User: What surface does this 94-residue minibinder cover on its target, a bacterial conserved protein?

Target: MLEIIHCLRNSKIVKEFSIQTFETFEKGFFIKIKAILINDTELFNREYIDSVERNYSYHWQDKMGNLIVRWDNACHHRGLSTFPHHVHINNEVLPTDKILCSEILEEIERKILKA

Starting binder: LKGLFRRAKINYAAIDRALEGFDDMSPAERSEAAFRVLTIMLSGMKVKQDGATSENDDPNIPIITNSQYDQLEREFKALGSKREVLARVAELAQ

Backbone model:
Amino acid sequence: MLEIIHCLRNSKIVKEFSIQTFETFEKGFFIKIKAILINDTELFNREYIDSVERNYSYHWQDKMGNLIVRWDNACHHRGLSTFPHHVHINNEVLPTDKILCSEILEEIERKILKA
Amino acid sequence: LKGLFRRAKINYAAIDRALEGFDDMSPAERSEAAFRVLTIMLSGMKVKQDGATSENDDPNIPIITNSQYDQLEREFKALGSKREVLARVAELAQ
């Protein structure tokens, strides 16, 4: 289901979003979304889901385009304890337990409100 | 909300496919299909929180508020036939 849309609409830190791509298949979908957060940083979200797998990428960057954090499950980082789930911080690739849109937005909220 | 999507580029073929078998769907399946139709209609549009402002809004990109989205979502989930859904899409696109 399109949980990402409900997640973004219900988040107090999302100021606006636009759906850049939405393609549906018989048993899945692909969606790309750009969101602007209340501190004017940008969150680029992509979700691919079919009956077999889920591939996601949540790319959080400042308004100049510099990466803050990225969460994804790309397979090129095998060897992490949470493979394929991982996060990119400060040019490092680390394991993560944040794999749902709601969990990722809660983490971003904590970082924004702490600042 | 009549004409809210008149400047939108609506993928009617995708909507028709999303509504395949709609009249025979369960209420939960209809709700899901209606949500997919709404998402298809919103492609290329911007959804804003009510009262949000942005310095760089492109005047050629249509904007819908969160309140308008809620109204459309409730309306589309209540429609009981493919014919009703398509008629409402047509009204919104006028």
């Amino acid at each position: 289901m399109l949980e990402i849309i409900h997640c973004l609409r219900n988040s107090k830190i999302v100021k606006e979003f636009s759906i850049q791509t939405f393609e549906t298949f018989e048993k899945g979908f692909f969606i790309k979304i750009k969101a602007i957060l209340i501190n004017d940083t940008e969150l680029f979200n992509r979700e691919y889901i079919d009956s077999v797998e889920r591939n996601y990428s949540y790319h959080w960057q400042d308004k100049m385009g510099n990466l803050i954090v990225r969460w994804d499950n790309a397979c090129h980082h095998r060897g992490l304890s949470t493979f394929p789930h991982h996060v990119h911080i400060n040019n490092e690739v680390l394991p993560t337990d944040k794999i749902l849109c709601s969990e990722i937005l809660e983490e971003i909220e904590r970082k924004i409100l702490k600042a | 909300l009549k004409g809210l999507f008149r400047r939108a580029k609506i993928n009617y073929a995708a909507i028709d496919r999303a509504l395949e078998g709609f009249d025979d769907m369960s209420p939960a399946e209809r709700s899901e299909a209606a949500f997919r139709v709404l998402t298809i209609m919103l492609s290329g549009m911007k959804v804003k929180q009510d009262g949000a402002t942005s310095e760089n809004d492109d005047p050629n990109i249509p904007i819908i508020t969160n309140s308008q989205y809620d109204q459309l979502e409730r309306e589309f989930k209540a429609l009981g036939s493919k014919r009703e859904v398509l008629a409402r899409v047509a009204e919104l696109a006028q």

Expert: It covers the target's first helix, including L2, H6 and R9, and the strand from K15 to F22, which pairs with a binder strand. All structures and binding effects here are computed, not measured.

User: What does E to L at position 32 do, together with L to F at 42 and S to A at 43?

Expert: Binder E32 rests on target M1 and L42 on target I19, while S43 grazes target I19 and F22. The trio is expected to hurt, so the start remains the current lead. The replacements only skim M1 or I19, suggesting looser packing.

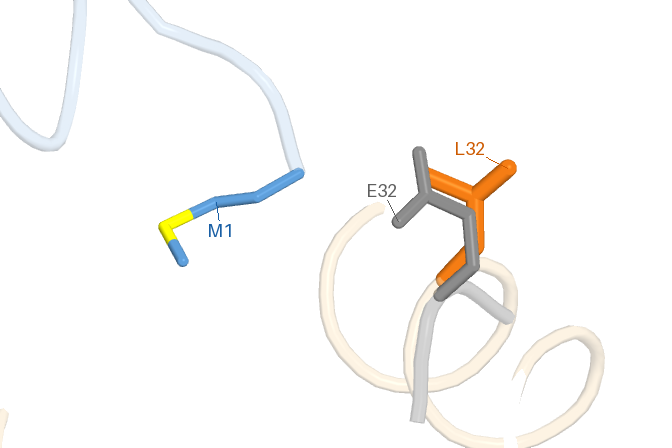
E to L at position 32 beside target M1, with the old side chain gray, the new one orange and the target blue. The close-ups each come from a single predicted structure, whose polar contacts are dashed; the description keeps to bonds found in a majority of the models.

User: And S to T at position 43 alone?

Expert: Serine lightly touches target I19 and F22. This mutation is predicted to be helpful and becomes the current lead. Threonine also brushes target Q20 and T21, so its extra methyl may improve the fit.

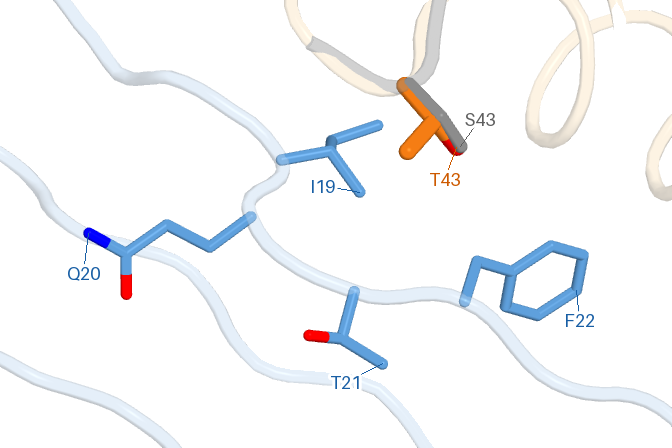
S to T at position 43, with target I19 to F22.

User: What about E to R at position 32?

Expert: In the current lead, glutamate hydrogen-bonds to target M1's backbone. The swap is predicted to be harmless, but isn't kept. Arginine finds no lasting contact, so that bond seems dispensable.

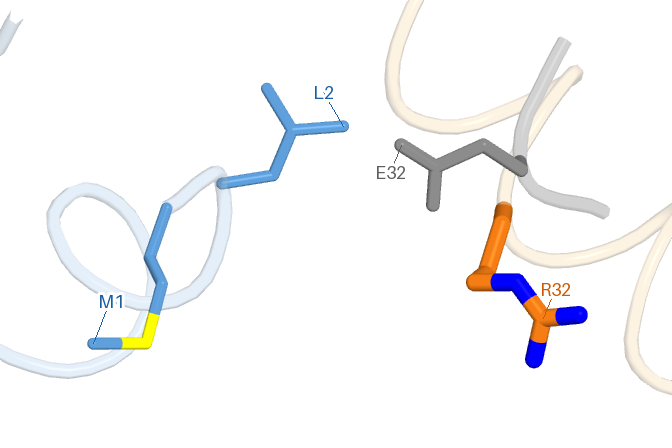
E to R at position 32, with target M1 and L2.

User: Suppose E to L at position 32 comes with T to F at 43 and K to H at 48?

Expert: The originals touch target M1, I19 to F22, and E16, respectively. This step is expected to hurt badly and is dropped. Leucine grazes M1, phenylalanine lies against Q20 and T21, and histidine hydrogen-bonds to E16. Binder G44 loses its backbone bond to target I19, perhaps through crowding, though no mutation can be singled out.

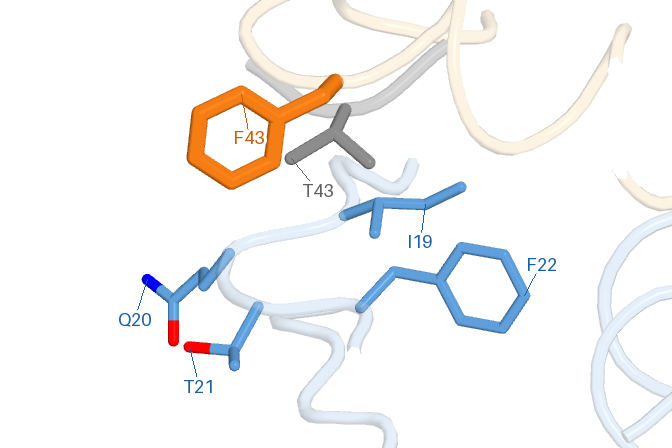
T to F at position 43, with target I19 to F22.

User: How about R to Y at position 36, T to W at 39 and Y to Q at 69?

Expert: Arginine skims the target around F22 and T24, threonine meets target L2, I5 and F22, and tyrosine meets target I5 and R9. The set is predicted to be neutral and isn't kept. The new rings make broader contact, including target F17 and F29, and glutamine hydrogen-bonds to R9. Lost bonds to the target backbone at K15 and R9 may offset this.

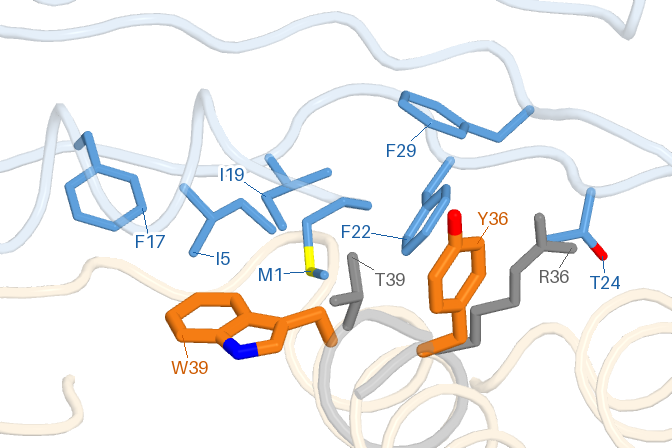
T to W at position 39 and R to Y at 36, with target I5, F17, F22 and F29.

User: And R to D at position 36?

Expert: Arginine only brushes target F22, T24, F25 and G28. Little change is expected, and the current lead stays. Aspartate leans on F22, apparently without net benefit.

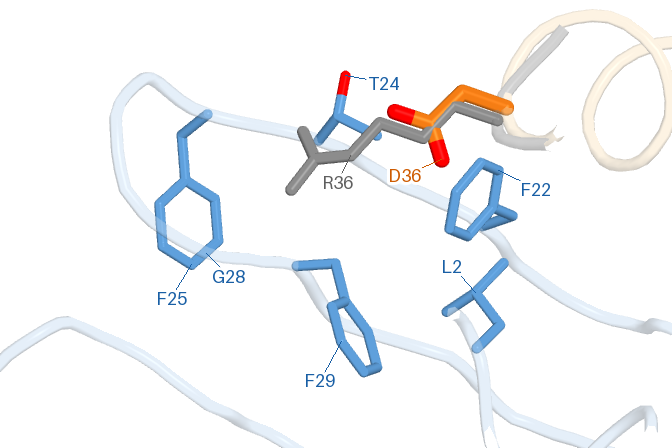
R to D at position 36, near target F22, T24 and G28.

User: What does I to W at position 40 do?

Expert: Isoleucine sits against target F22. Tryptophan is predicted to be harmful and is discarded. It touches both F22 and target T24, so the contacts don't explain the loss.

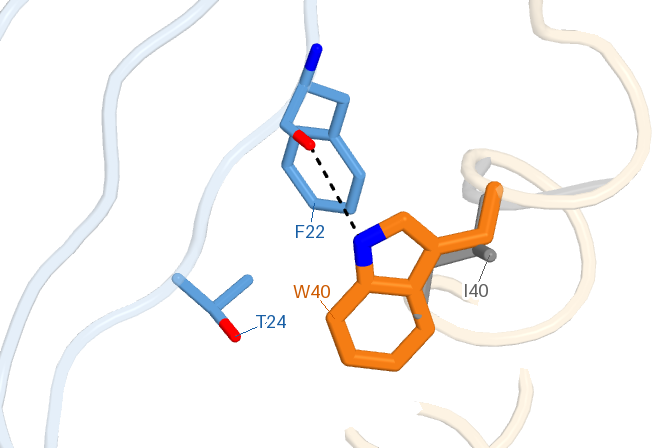
I to W at position 40, with target F22 and T24.

User: And S to M at position 54?

Expert: This loop serine just reaches target E16. The mutation is predicted to be harmless, but isn't adopted. Methionine makes no stable contact, suggesting a peripheral position.

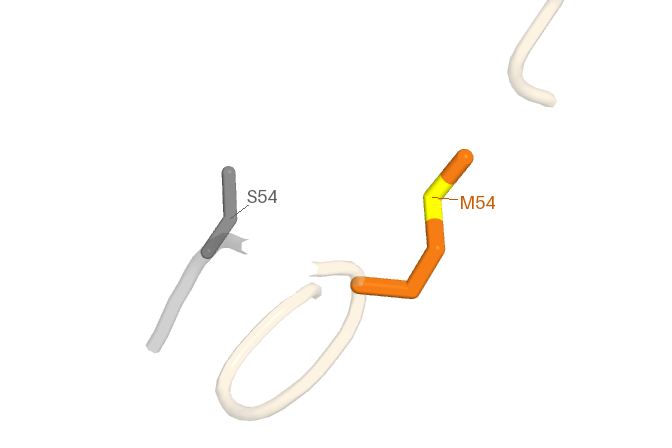
S to M at position 54, with the old binder overlaid on the new pose and no target residue close enough to draw.

User: What of E to Q at position 32, L to I at 42 and K to E at 46?

Expert: Glutamate bonds to target M1, leucine grazes target I19, and lysine forms a salt bridge with target E16. The combination is expected to hurt greatly and is dropped. The binder can't be placed reliably, so its contacts are unknown. Repulsion between binder E46 and target E16 is one possible cause.

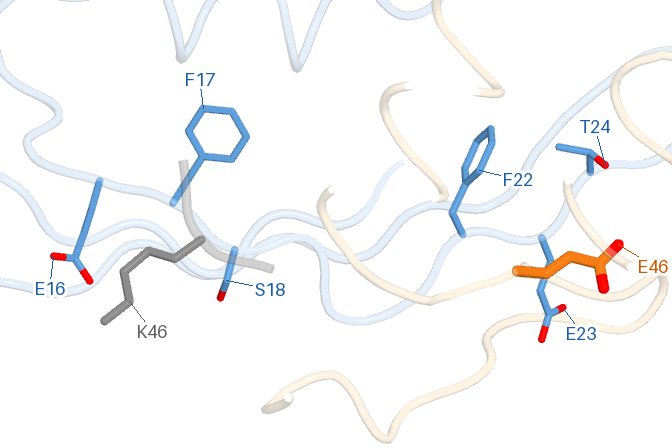
K to E at position 46, overlaid on the earlier pose, with target E16, F17 and S18.

User: How does N to R at position 66 fare?

Expert: Asparagine hydrogen-bonds to target R9. The predicted effect is neutral, so asparagine stays. Arginine bonds to the target backbone at R9, S11 and V14, perhaps just trading one polar network for another.

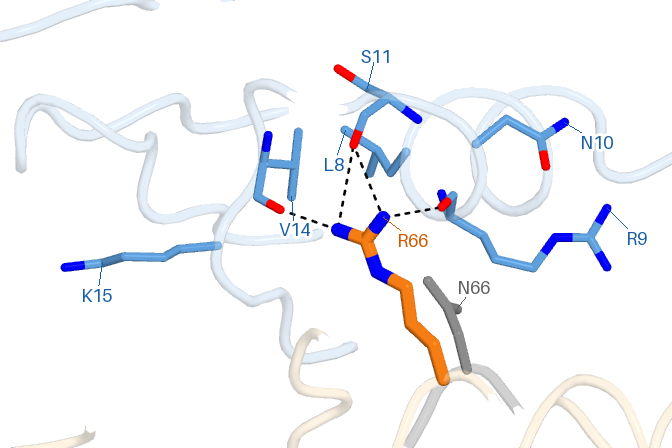
N to R at position 66, with target R9, S11 and V14.

User: What about G to Y at position 44, K to H at 46 and S to H at 54?

Expert: Glycine pairs with target I19's backbone, lysine bridges to target E16, and serine grazes E16. This step is predicted to be very harmful and is dropped. The backbone bond survives, but binder H46 offers E16 only a hydrogen bond, and H54 has no steady partner. Lost charge pairing or strain from replacing glycine could contribute.

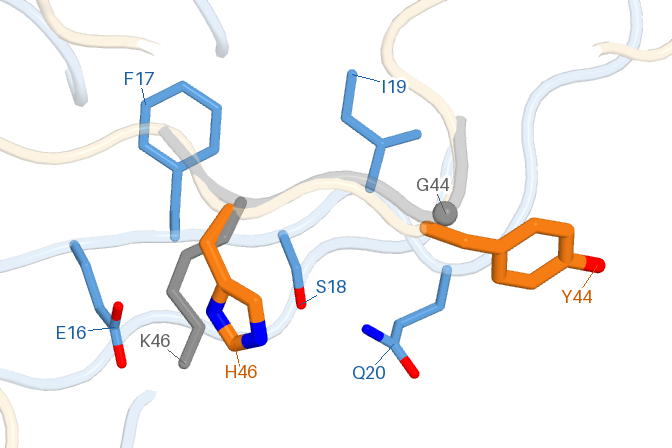
K to H at position 46 and G to Y at 44, with target E16 to Q20.

User: And D to L at position 70?

Expert: Aspartate forms a salt bridge with target R9. Replacing it is predicted to be harmless, though the current lead stands. Leucine hardly reaches R9, so the bridge seems optional.

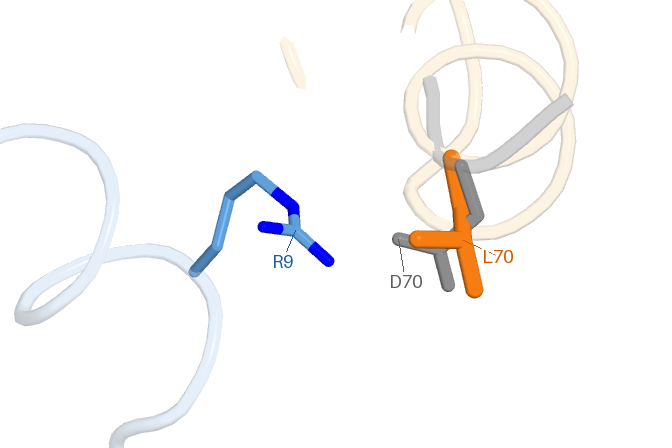
D to L at position 70, with target R9.

User: What about D to Y at position 70?

Expert: This replaces the same partner of target R9. Again no real change is expected, and aspartate stays. Tyrosine only skims R9, supporting the same reading.

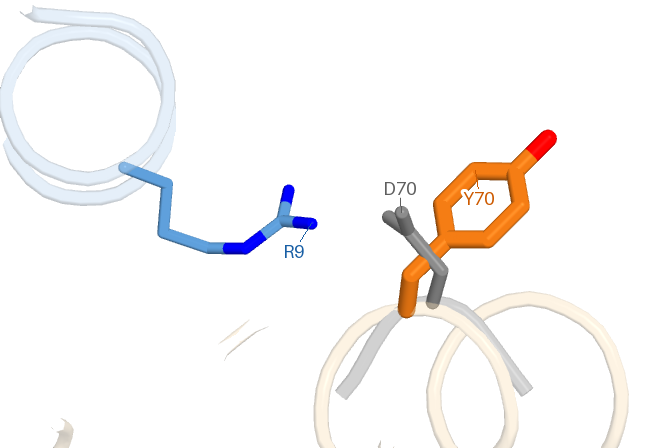
D to Y at position 70, with target R9.

User: What does M to Y at position 45 do?

Expert: Methionine lightly touches target F17, S18 and I19. Tyrosine is expected to help and joins the current lead. Its backbone bonds to I19's, and binder F35 regains contact with target H6, so the benefit may come from how the binder sits.

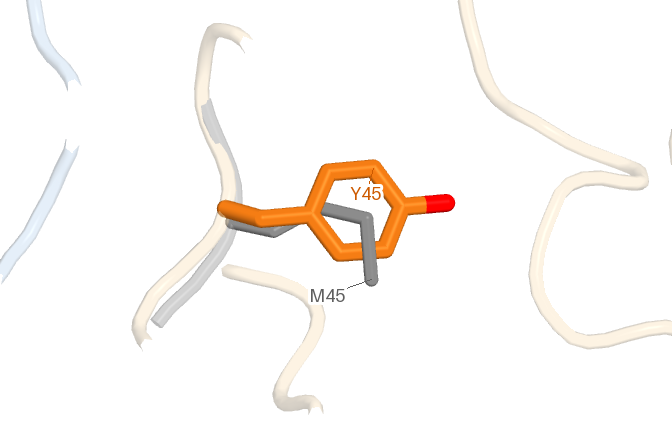
M to Y at position 45, with no target residue close enough to draw.

User: And R to V at position 36?

Expert: Arginine now hydrogen-bonds to target G28's backbone. Valine is predicted to be helpful and is carried forward. It nestles against target M1 and F22, a greasy patch that probably suits it better than charged arginine or aspartate.

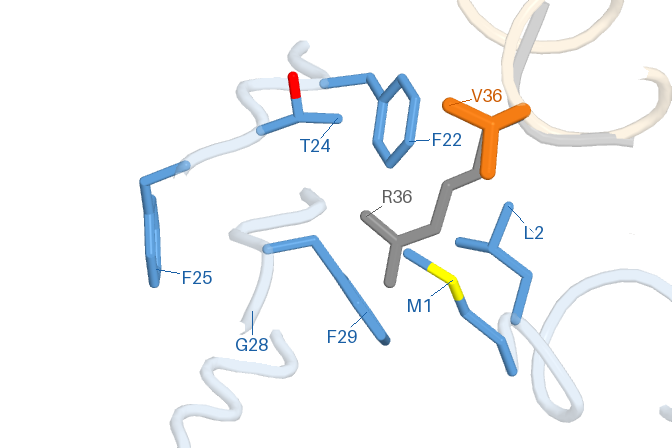
R to V at position 36, with target M1, F22 and G28.

User: How about Y to M at position 45, K to R at 48 and N to Y at 66?

Expert: Tyrosine bonds to target I19's backbone, lysine rests on target E16, and asparagine bonds to target R9. Together the mutations are expected to help, giving a new current lead. The restored methionine's backbone bonds to target S18, and arginine forms a salt bridge with E16 as binder K46 loses its own. Binder Y66 lies against target R9 and F17 and bonds to target V14's backbone. That added packing may contribute, but the credit can't be divided.

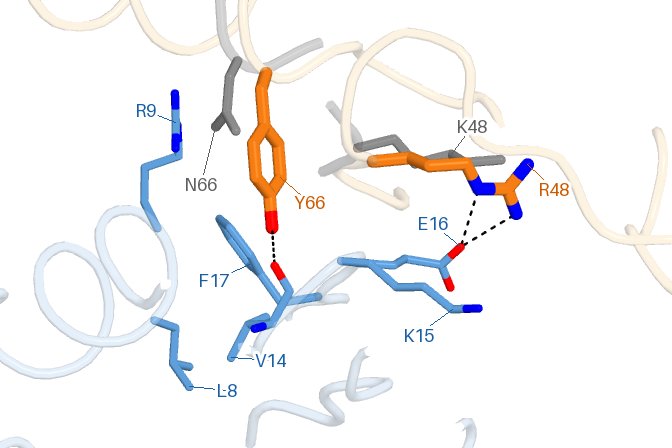
N to Y at position 66 and K to R at 48, with target R9, V14, E16 and F17.

User: Which design is best overall?

Expert: That last variant: LKGLFRRAKINYAAIDRALEGFDDMSPAERSEAAFVVLTIMLTGMKVRQDGATSENDDPNIPIITYSQYDQLEREFKALGSKREVLARVAELAQ

It differs from the start by V36, T43, R48 and Y66, and is predicted to bind far better, with a confidently modelled interface.

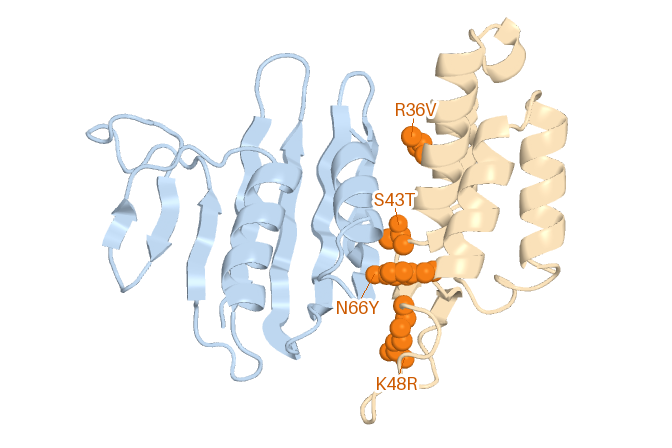
The final complex, with the target pale blue, the binder pale orange and side chains that differ from the start as orange spheres.

User: So what does this target want from a binder?

Expert: The predictions favor backbone pairing with target K15, F17 and I19, supplied by binder Q49, V47 and G44. Beside it, binder F35 covers the target helix, compact V36, T39 and I40 surround target F22, and T43 fits against the target strand. They also favor positive side chains at binder 46 and 48 near target E16 and, at least in combination, tyrosine at 66 against target R9 and F17. Binder positions 54 and 70 appear tolerant.

They disfavor tryptophan at binder 40, and most strongly the combinations that remove a positive charge near target E16, two of which also put a ring at binder 43 or 44.